# Sequence variation at the interface of a HypA minibinder

The target is the hydrogenase maturation factor HypA from Alphaproteobacteria.

Target sequence: MHELSITRNIVAIVAEAAKGRPVDRVTLEVGRLSGVMSTAIAFCFDVVAKGTALEAAQLQIKEIDGRARCHDCGDEFDTPDLYTSCPCGSHRFTRLRGEELKIKTMELREVA

Starting minibinder: NPPEKFKSSQEVIRFLQEYEAILGSGEFDPREEKELIRLLREKGYTPNQAEQLAELYDLYMLMRNKGIEFTESQLQELKKMANAII

Modelled complex:
């Protein structure tokens, strides 16, 4: 539940990379298992971006579903929450995705 | 008597406004954050809850300092965040 701090870091990183150029779009990947609310990130982004190179930028959040691979049966299975285990009954698995919190892309406006 | 915990998100929003009136306009700095966390801990919140409520105040003040209009939908989002903490 630290969406403001996360958003401040994201905006700072993007603004630094943009070097004063206007930013058209920022795309984030947010895993459903990340503990971060995408709606809260979006709200914080609108607030933090005001008065920066990101003020007019479109924020796109791609939510990433949780998935894991079982070490006992070898199957991949969906993990909609942190408490889901393999359908075979195993708790021995590796998470493949769903914990992401990262800037996937940023698109800068080309100056004419 | 120790201060009571907030009973609703509406009480949280009212507190943010009252606290702003006490501190005044300006940047919410680390000393002010630490003091607010201490106050919230005295209300009976856990360290994690107190930190999250202080972050909510930080967001509120950021909106105020940038002149962002508090629409009904923005107030509802702030209330939603408050409810998730308390």
């Amino acid at each position: 539940m630290h969406e403001l701090s996360i958003t401040r870091n994201i905006v700072a990183i993007v603004a630094e990379a943009a070097k004063g150029r206007p930013v058209d779009r920022v795309t984030l990947e947010v895993g459903r298992l990340s503990g971060v609310m995408s709606t809260a990130i979006a709200f914080c982004f609108d607030v933090v971006a005001k008065g920066t190179a990101l003020e007019a930028a479109q924020l796109q959040i791609k939510e990433i579903d949780g998935r894991a691979r079982c070490h006992d049966c070898g199957d991949e299975f969906d993990t909609p929450d942190l408490y889901t285990s393999c359908p075979c009954g195993s708790h021995r698995f590796t998470r493949l995705r769903g914990e992401e919190l990262k800037i996937k892309t940023m698109e800068l406006r080309e100056v004419a | 008597n120790p201060p009571e915990k907030f009973k609703s998100s509406q009480e949280v929003i009212r507190f943010l406004q009252e606290y702003e009136a006490i501190l005044g306009s300006g940047e919410f700095d680390p000393r002010e954050e630490k003091e607010l966390i201490r106050l919230l801990r005295e209300k009976g919140y856990t360290p994690n809850q107190a930190e999250q409520l202080a972050e909510l105040y930080d967001l509120y003040m950021l909106m105020r300092n940038k002149g962002i209009e508090f629409t009904e939908s923005q107030l509802q989002e702030l209330k939603k965040m408050a409810n998730a903490i308390i």

All structures and binding effects described here are computed predictions rather than measurements.

## The hydrophobic surface around target Phe43

The first mutant carries Met63→Trp in binder helix 3, replacing a methionine that rests against target Phe43 and Val47. Under this mutation, predicted affinity falls far below that of the starting design, which remains the incumbent, or best design so far. No reliable bound arrangement emerges, perhaps because a rigid indole cannot fit the space occupied by a flexible methionine.

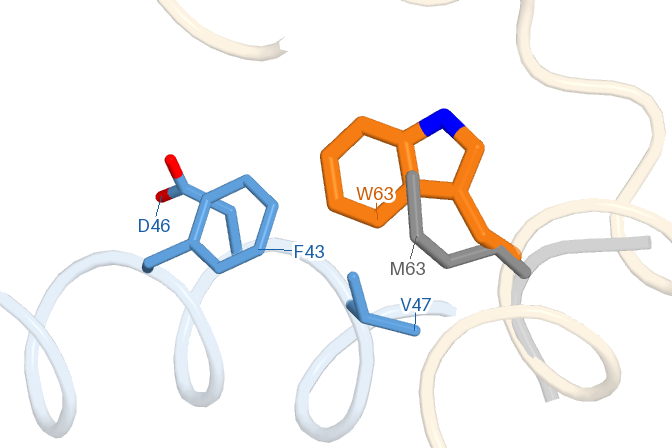
Met63→Trp beside target Phe43, Asp46 and Val47, with the old side chain in gray, the new one in orange and target residues in blue. The close-ups each come from a single predicted structure, whose polar contacts are dashed; the text goes by what most predictions agree on, which may be fewer bonds.

Glu77→Met, in binder helix 4, replaces a glutamate that touches target Phe43. The computed result is much tighter binding, and this mutant becomes the incumbent on which subsequent mutations are made. Met77 keeps Phe43 and also reaches target Met37, Thr39 and Ala40. Nearby, binder Lys80 gains contact with Met37, while binder Met81 loses Phe43. A nonpolar chain probably suits this largely hydrophobic patch better than a carboxylate, which is costly to remove from water.

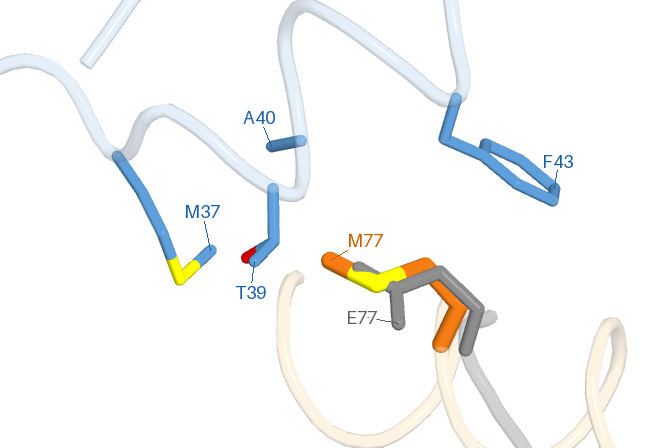
Glu77→Met with target Met37, Thr39, Ala40 and Phe43.

Leu59→Trp alters a binder helix 3 residue nestled among target Leu4, Phe43, Cys44 and Val47. The prediction flags this mutant as probably far looser than the incumbent. It cannot be placed on the target with confidence, suggesting that the site has too little room for a large aromatic group.

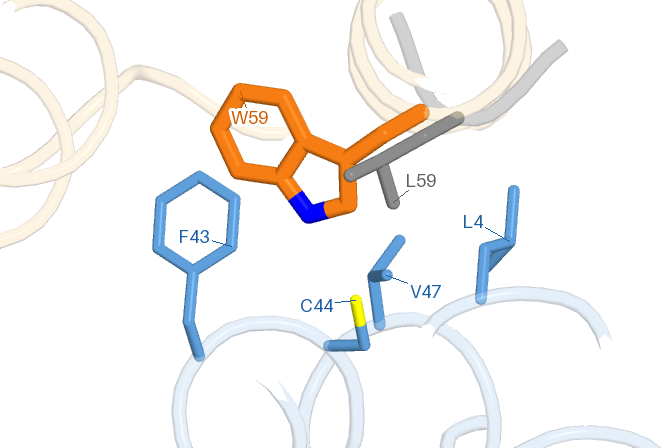
Leu59→Trp with target Leu4, Phe43, Cys44 and Val47.

Leu59→Tyr exchanges the same leucine, amid the same target residues, for a single ring bearing a hydroxyl. With tyrosine here, modelled affinity drops sharply, and leucine is retained. The complex is again poorly defined. Both aromatic results point to a site that prefers a compact, branched aliphatic shape.

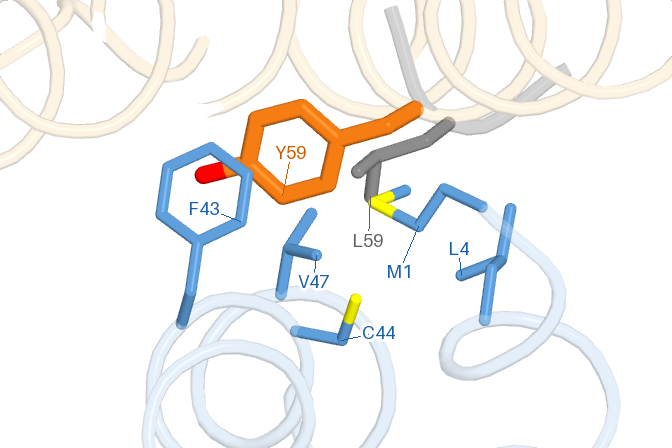
Leu59→Tyr with target Met1, Leu4, Phe43, Cys44 and Val47.

## The target's amino terminus and its surroundings

Gln52→Phe, in binder helix 3, removes a glutamine that lies against target Met1 and hydrogen-bonds to its backbone. The calculation gives much weaker binding than for the incumbent. With no dependable pose to inspect, the cause is uncertain, although a stiff ring may be hard to accommodate beside the end of the target chain.

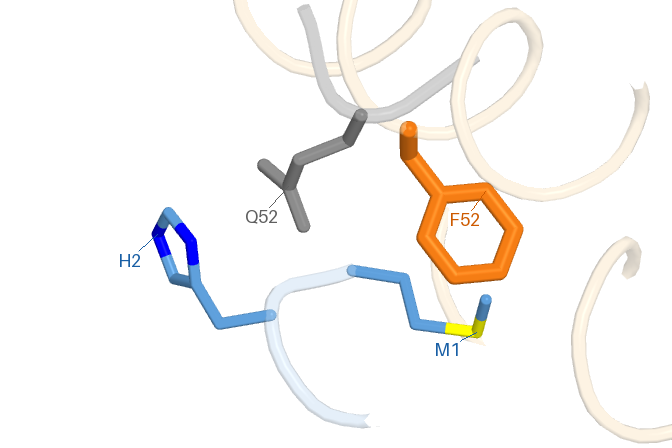
Gln52→Phe with target Met1 and His2.

Met81→Tyr changes a binder helix 4 residue that contacts target Ala40. This mutant is flagged as likely to bind far more loosely than the incumbent. Tyr81 reaches target Met1 and Phe43 as well as Ala40, but binder Met77 loses target Met37 and Ala40, and binder Glu55 loses its hydrogen bond to target His2. The ring appears to make its contacts at the expense of its neighbours.

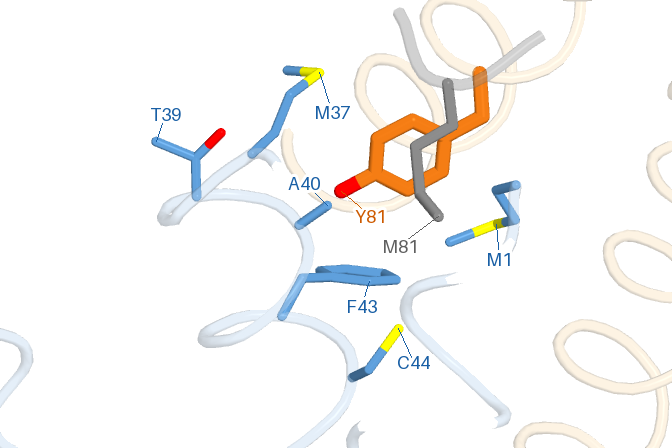
Met81→Tyr with target Met1, Met37, Thr39, Ala40, Phe43 and Cys44.

Glu55→Gln neutralizes a residue in binder helix 3. The glutamate lies against target His2 and Leu4 and hydrogen-bonds to His2, Ser5 and the backbone of Glu3 and Leu4. Under this mutation, predicted affinity goes down, and the incumbent stands. Gln55 touches His2 and bonds to the side chain and backbone of Ser5, but the other hydrogen bonds disappear, as does binder Met77's contact with target Met37. The start of a helix exposes backbone NH groups, which a carboxylate probably caps better than a neutral amide.

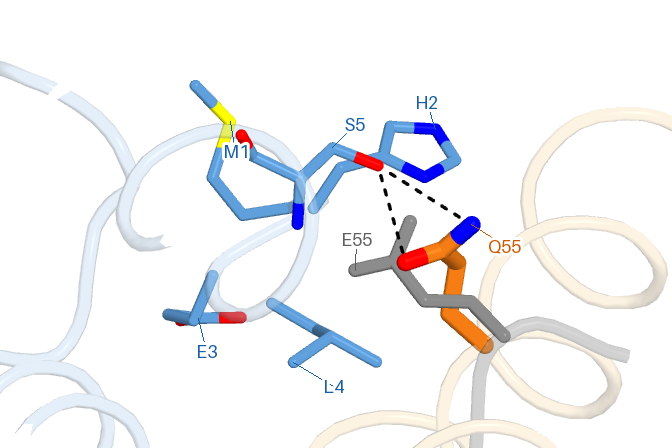
Glu55→Gln with target Met1 through Ser5.

Asp58→Glu lengthens a binder helix 3 side chain that touches target Leu4 and forms a salt bridge with target Arg8. Computed binding is essentially unaltered, so aspartate stays. Glu58 preserves both interactions, suggesting that the charge pair has enough play to absorb an extra methylene.

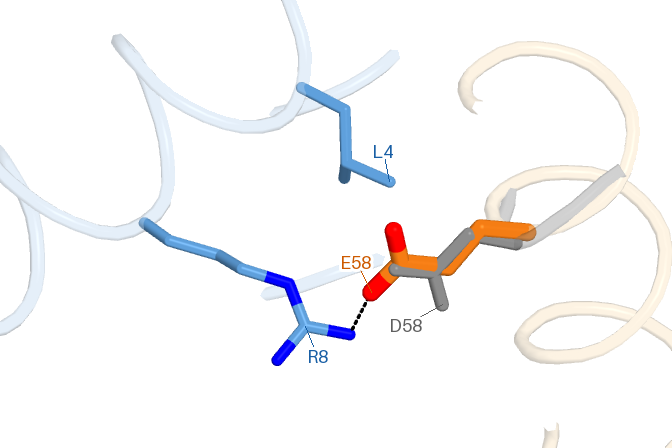
Asp58→Glu with target Leu4 and Arg8.

Glu51→Asp shortens a binder helix 3 residue that only grazes target His2. In predicted binding, the mutant is probably indistinguishable from the incumbent, and it is not adopted. Asp51 has no persistent partner on the target, so the original glancing contact seems to contribute little.

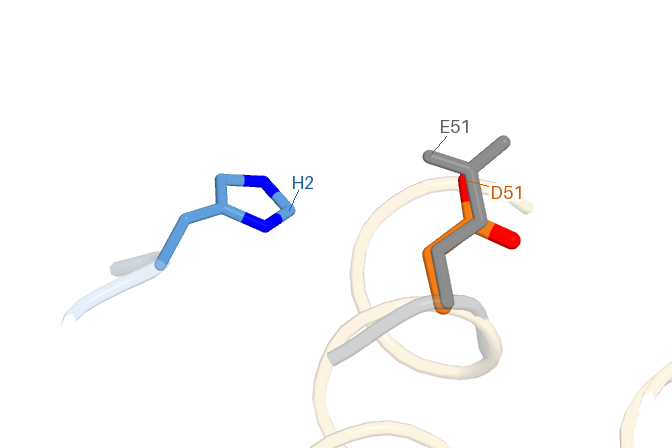
Glu51→Asp with target His2.

## The two ends of the target's Phe43 helix

Lys66→Asp reverses a charge in binder helix 3, where lysine leans on target Lys50 and hydrogen-bonds to the backbone of Val47, Val48 and Lys50. Under this reversal, expected affinity falls steeply, and the mutation is set aside. Asp66 forms a salt bridge with Lys50, but the backbone bonds vanish and binder Ile68, in the adjoining loop, loses Val47 and Lys50. Farther away, binder Gln52 trades its hydrogen bond to target Met1 for contact with His2, and binder Leu62 gains target Leu4. The lysine probably caps carbonyls exposed at the helix end, a role that an acid cannot fill.

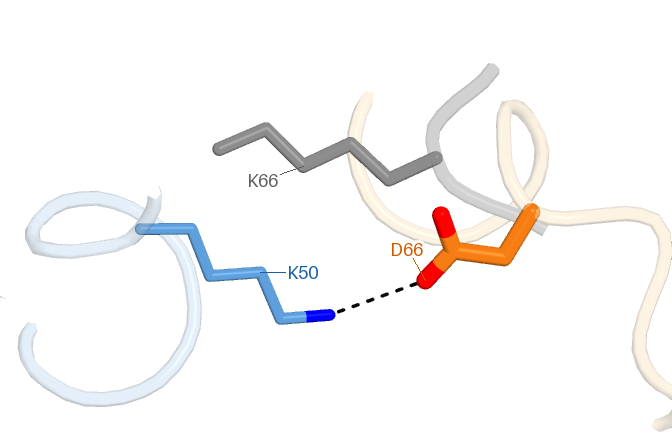
Lys66→Asp with target Lys50, the old binder laid onto the new pose.

Lys80→Glu reverses a charge in binder helix 4, at a residue touching target Met37. The computation returns about the same binding, and the incumbent is kept. Glu80 makes no lasting target contact and binder Met77 also loses Met37, while binder Met81 regains target Phe43. Either contact with Met37 matters little or these changes offset one another.

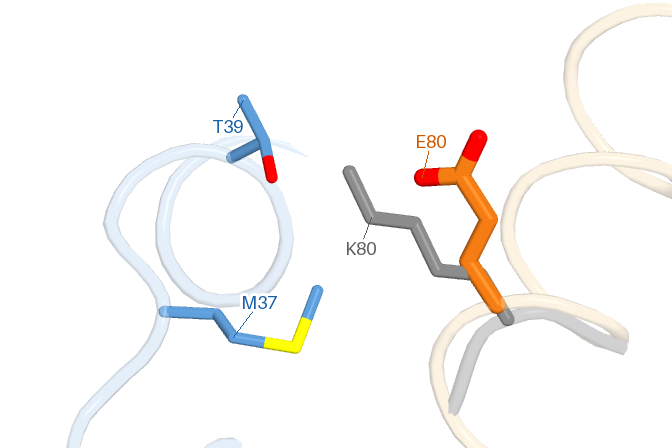
Lys80→Glu with target Met37 and Thr39.

Met77→Gly removes the binder side chain that spans target Met37, Thr39, Ala40 and Phe43. The prediction marks this mutant as probably looser than the incumbent, which keeps its methionine. Gly77 scarcely reaches Phe43, and binder Lys80 loses Met37. Reduced hydrophobic coverage is the likely cause, although glycine may also destabilize helix 4.

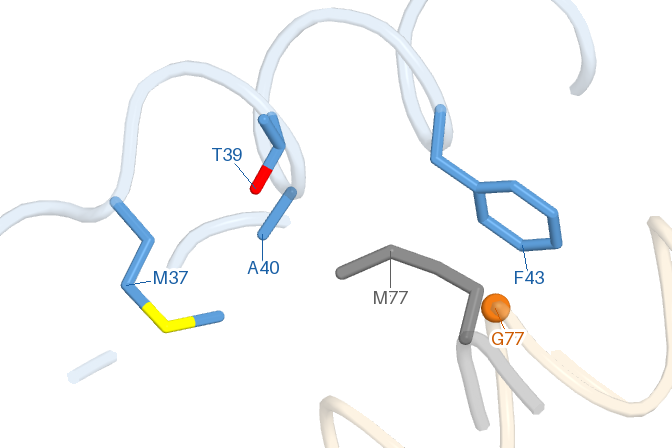
Met77→Gly with target Met37, Thr39, Ala40 and Phe43.

## Contacts with the target backbone

Glu55→Arg places a long, positive side chain where the binder's glutamate hydrogen-bonds along target His2 to Ser5. With arginine here, predicted affinity sinks far below the incumbent's, and no trustworthy pose is obtained. Positive charge and added bulk are both plausibly unsuited to the start of a helix. Together with the glutamine mutant, this suggests a preference for negative charge.

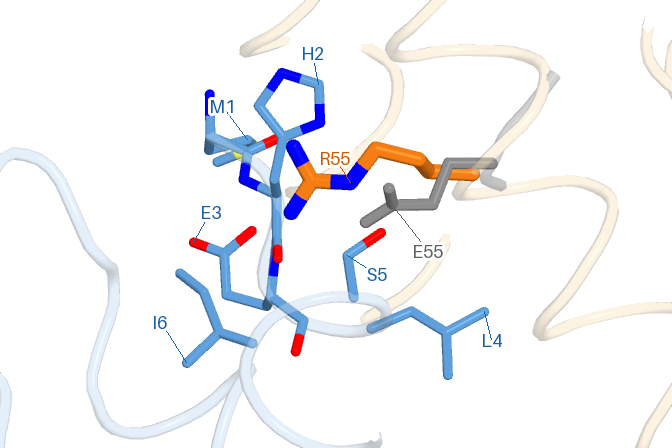
Glu55→Arg with target Met1 through Ile6, the mutant laid onto the earlier design's pose.

Lys66→Val substitutes a short, nonpolar residue for the binder lysine bonded to the backbone of target Val47, Val48 and Lys50. Computed binding is much weaker, and lysine is retained. Val66 merely brushes Lys50. Since valine and aspartate both forfeit the backbone bonds, the position appears to need reach and a hydrogen-bond donor.

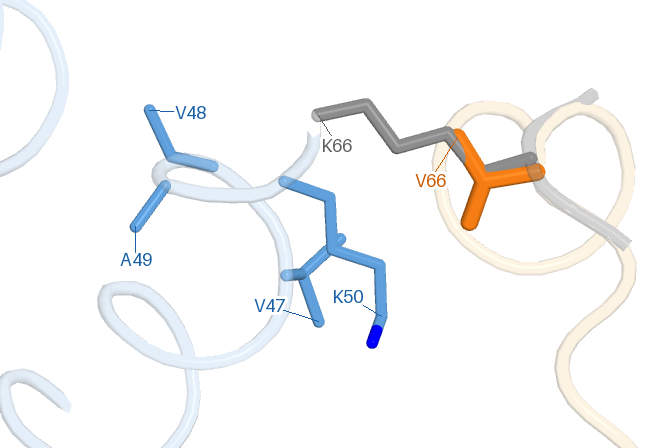
Lys66→Val with target Val47, Val48, Ala49 and Lys50.

Gln52→Met exchanges the binder glutamine that touches target Met1 and bonds to its backbone for a nonpolar chain of similar length. The modelled affinity is probably no different from the incumbent's, and glutamine stays. Met52 still rests against Met1, without the hydrogen bond, and binder Met77 loses target Met37. Neither lost interaction seems essential.

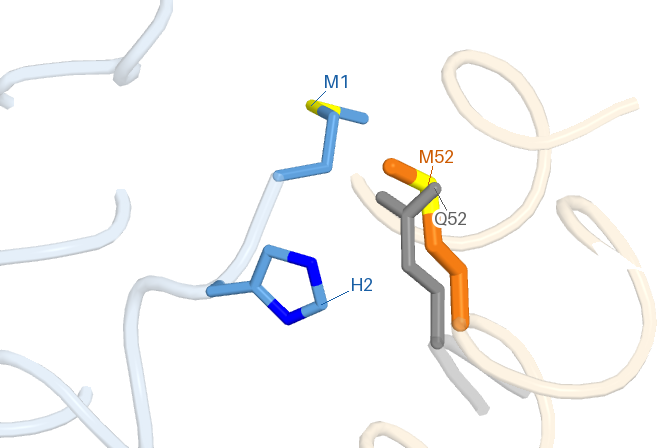
Gln52→Met with target Met1 and His2.

Gln52→Arg replaces the same partner of target Met1 with a longer, charged residue. Under this mutation, predicted affinity holds steady, leaving the incumbent in place. Arg52 lies against Met1 without bonding to its backbone, and binder Met81 regains target Phe43. Because glutamine, methionine and arginine are all flexible, the phenylalanine penalty more likely reflects shape than polarity.

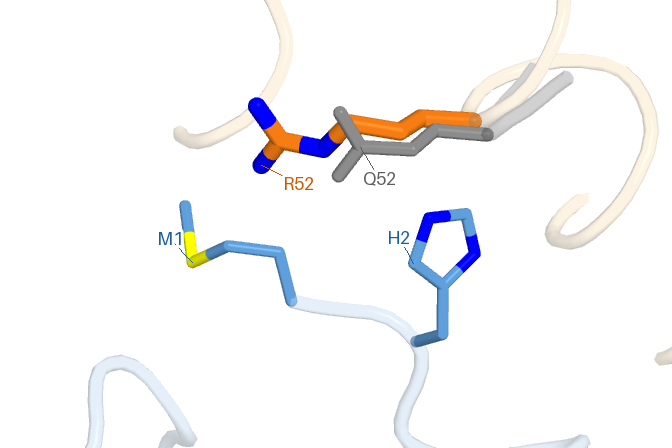
Gln52→Arg with target Met1 and His2.

## The scaffold behind the interface

Ile13→Arg introduces a charge in binder helix 1, at a position with no sustained target contact. The computed outcome is tighter binding, and the mutant becomes the incumbent. Arg13 likewise has no steady target partner, and the only contact change is that binder Met77 loses target Met37. The contacts therefore do not explain the gain; an effect on the binder's fold or overall charge is possible.

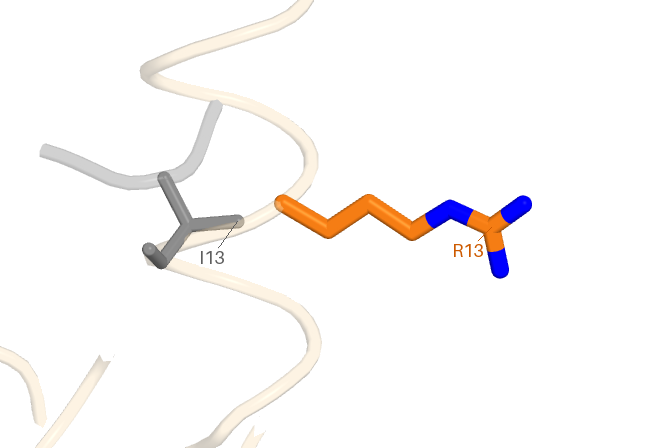
Ile13→Arg, with no target residue close enough to be drawn.

## The interface as a whole

The best design overall combines Glu77→Met and Ile13→Arg. Its predicted binding ranks far above that of the starting design, and its interface is modelled with confidence.

Final sequence: NPPEKFKSSQEVRRFLQEYEAILGSGEFDPREEKELIRLLREKGYTPNQAEQLAELYDLYMLMRNKGIEFTESQLQMLKKMANAII

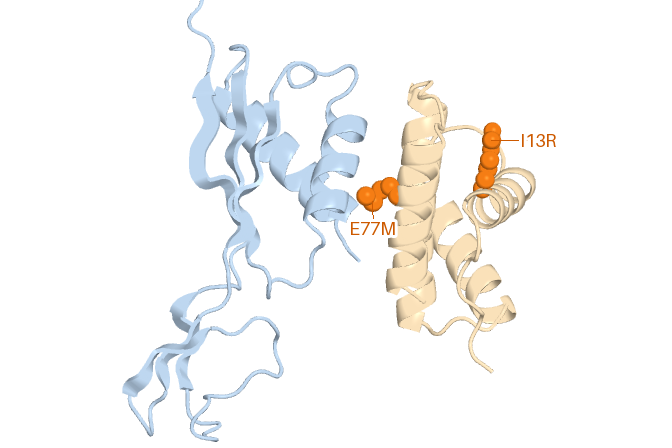
The final complex, with the target in pale blue, the binder in pale orange and the side chains that differ from the start as orange spheres.

The predictions favor a binder that covers a hydrophobic surface on HypA and caps the helix ends flanking it. At the centre, binder Leu59 meets target Leu4, Phe43, Cys44 and Val47, while binder Leu62, Met63 and Ile68 surround Val47. Leucine at 59 and methionine at 63 are preferred to the aromatics tried, and methionine at 77 usefully extends the coverage over target Thr39 and Ala40. The favored caps are glutamate at binder position 55, facing the backbone of target Glu3 to Ser5, and lysine at 66, facing that of target Val47, Val48 and Lys50.

Either acid at binder position 58 pairs with target Arg8, position 52 accepts varied flexible chains, and positions 51 and 80 tolerate the mutations tried. Arginine at 13 is favored for reasons that remain unclear. The predictions argue against aromatic rings at binder positions 52, 59, 63 and 81, against glutamate or glycine at 77, and against neutralizing or reversing the charges at 55 and 66.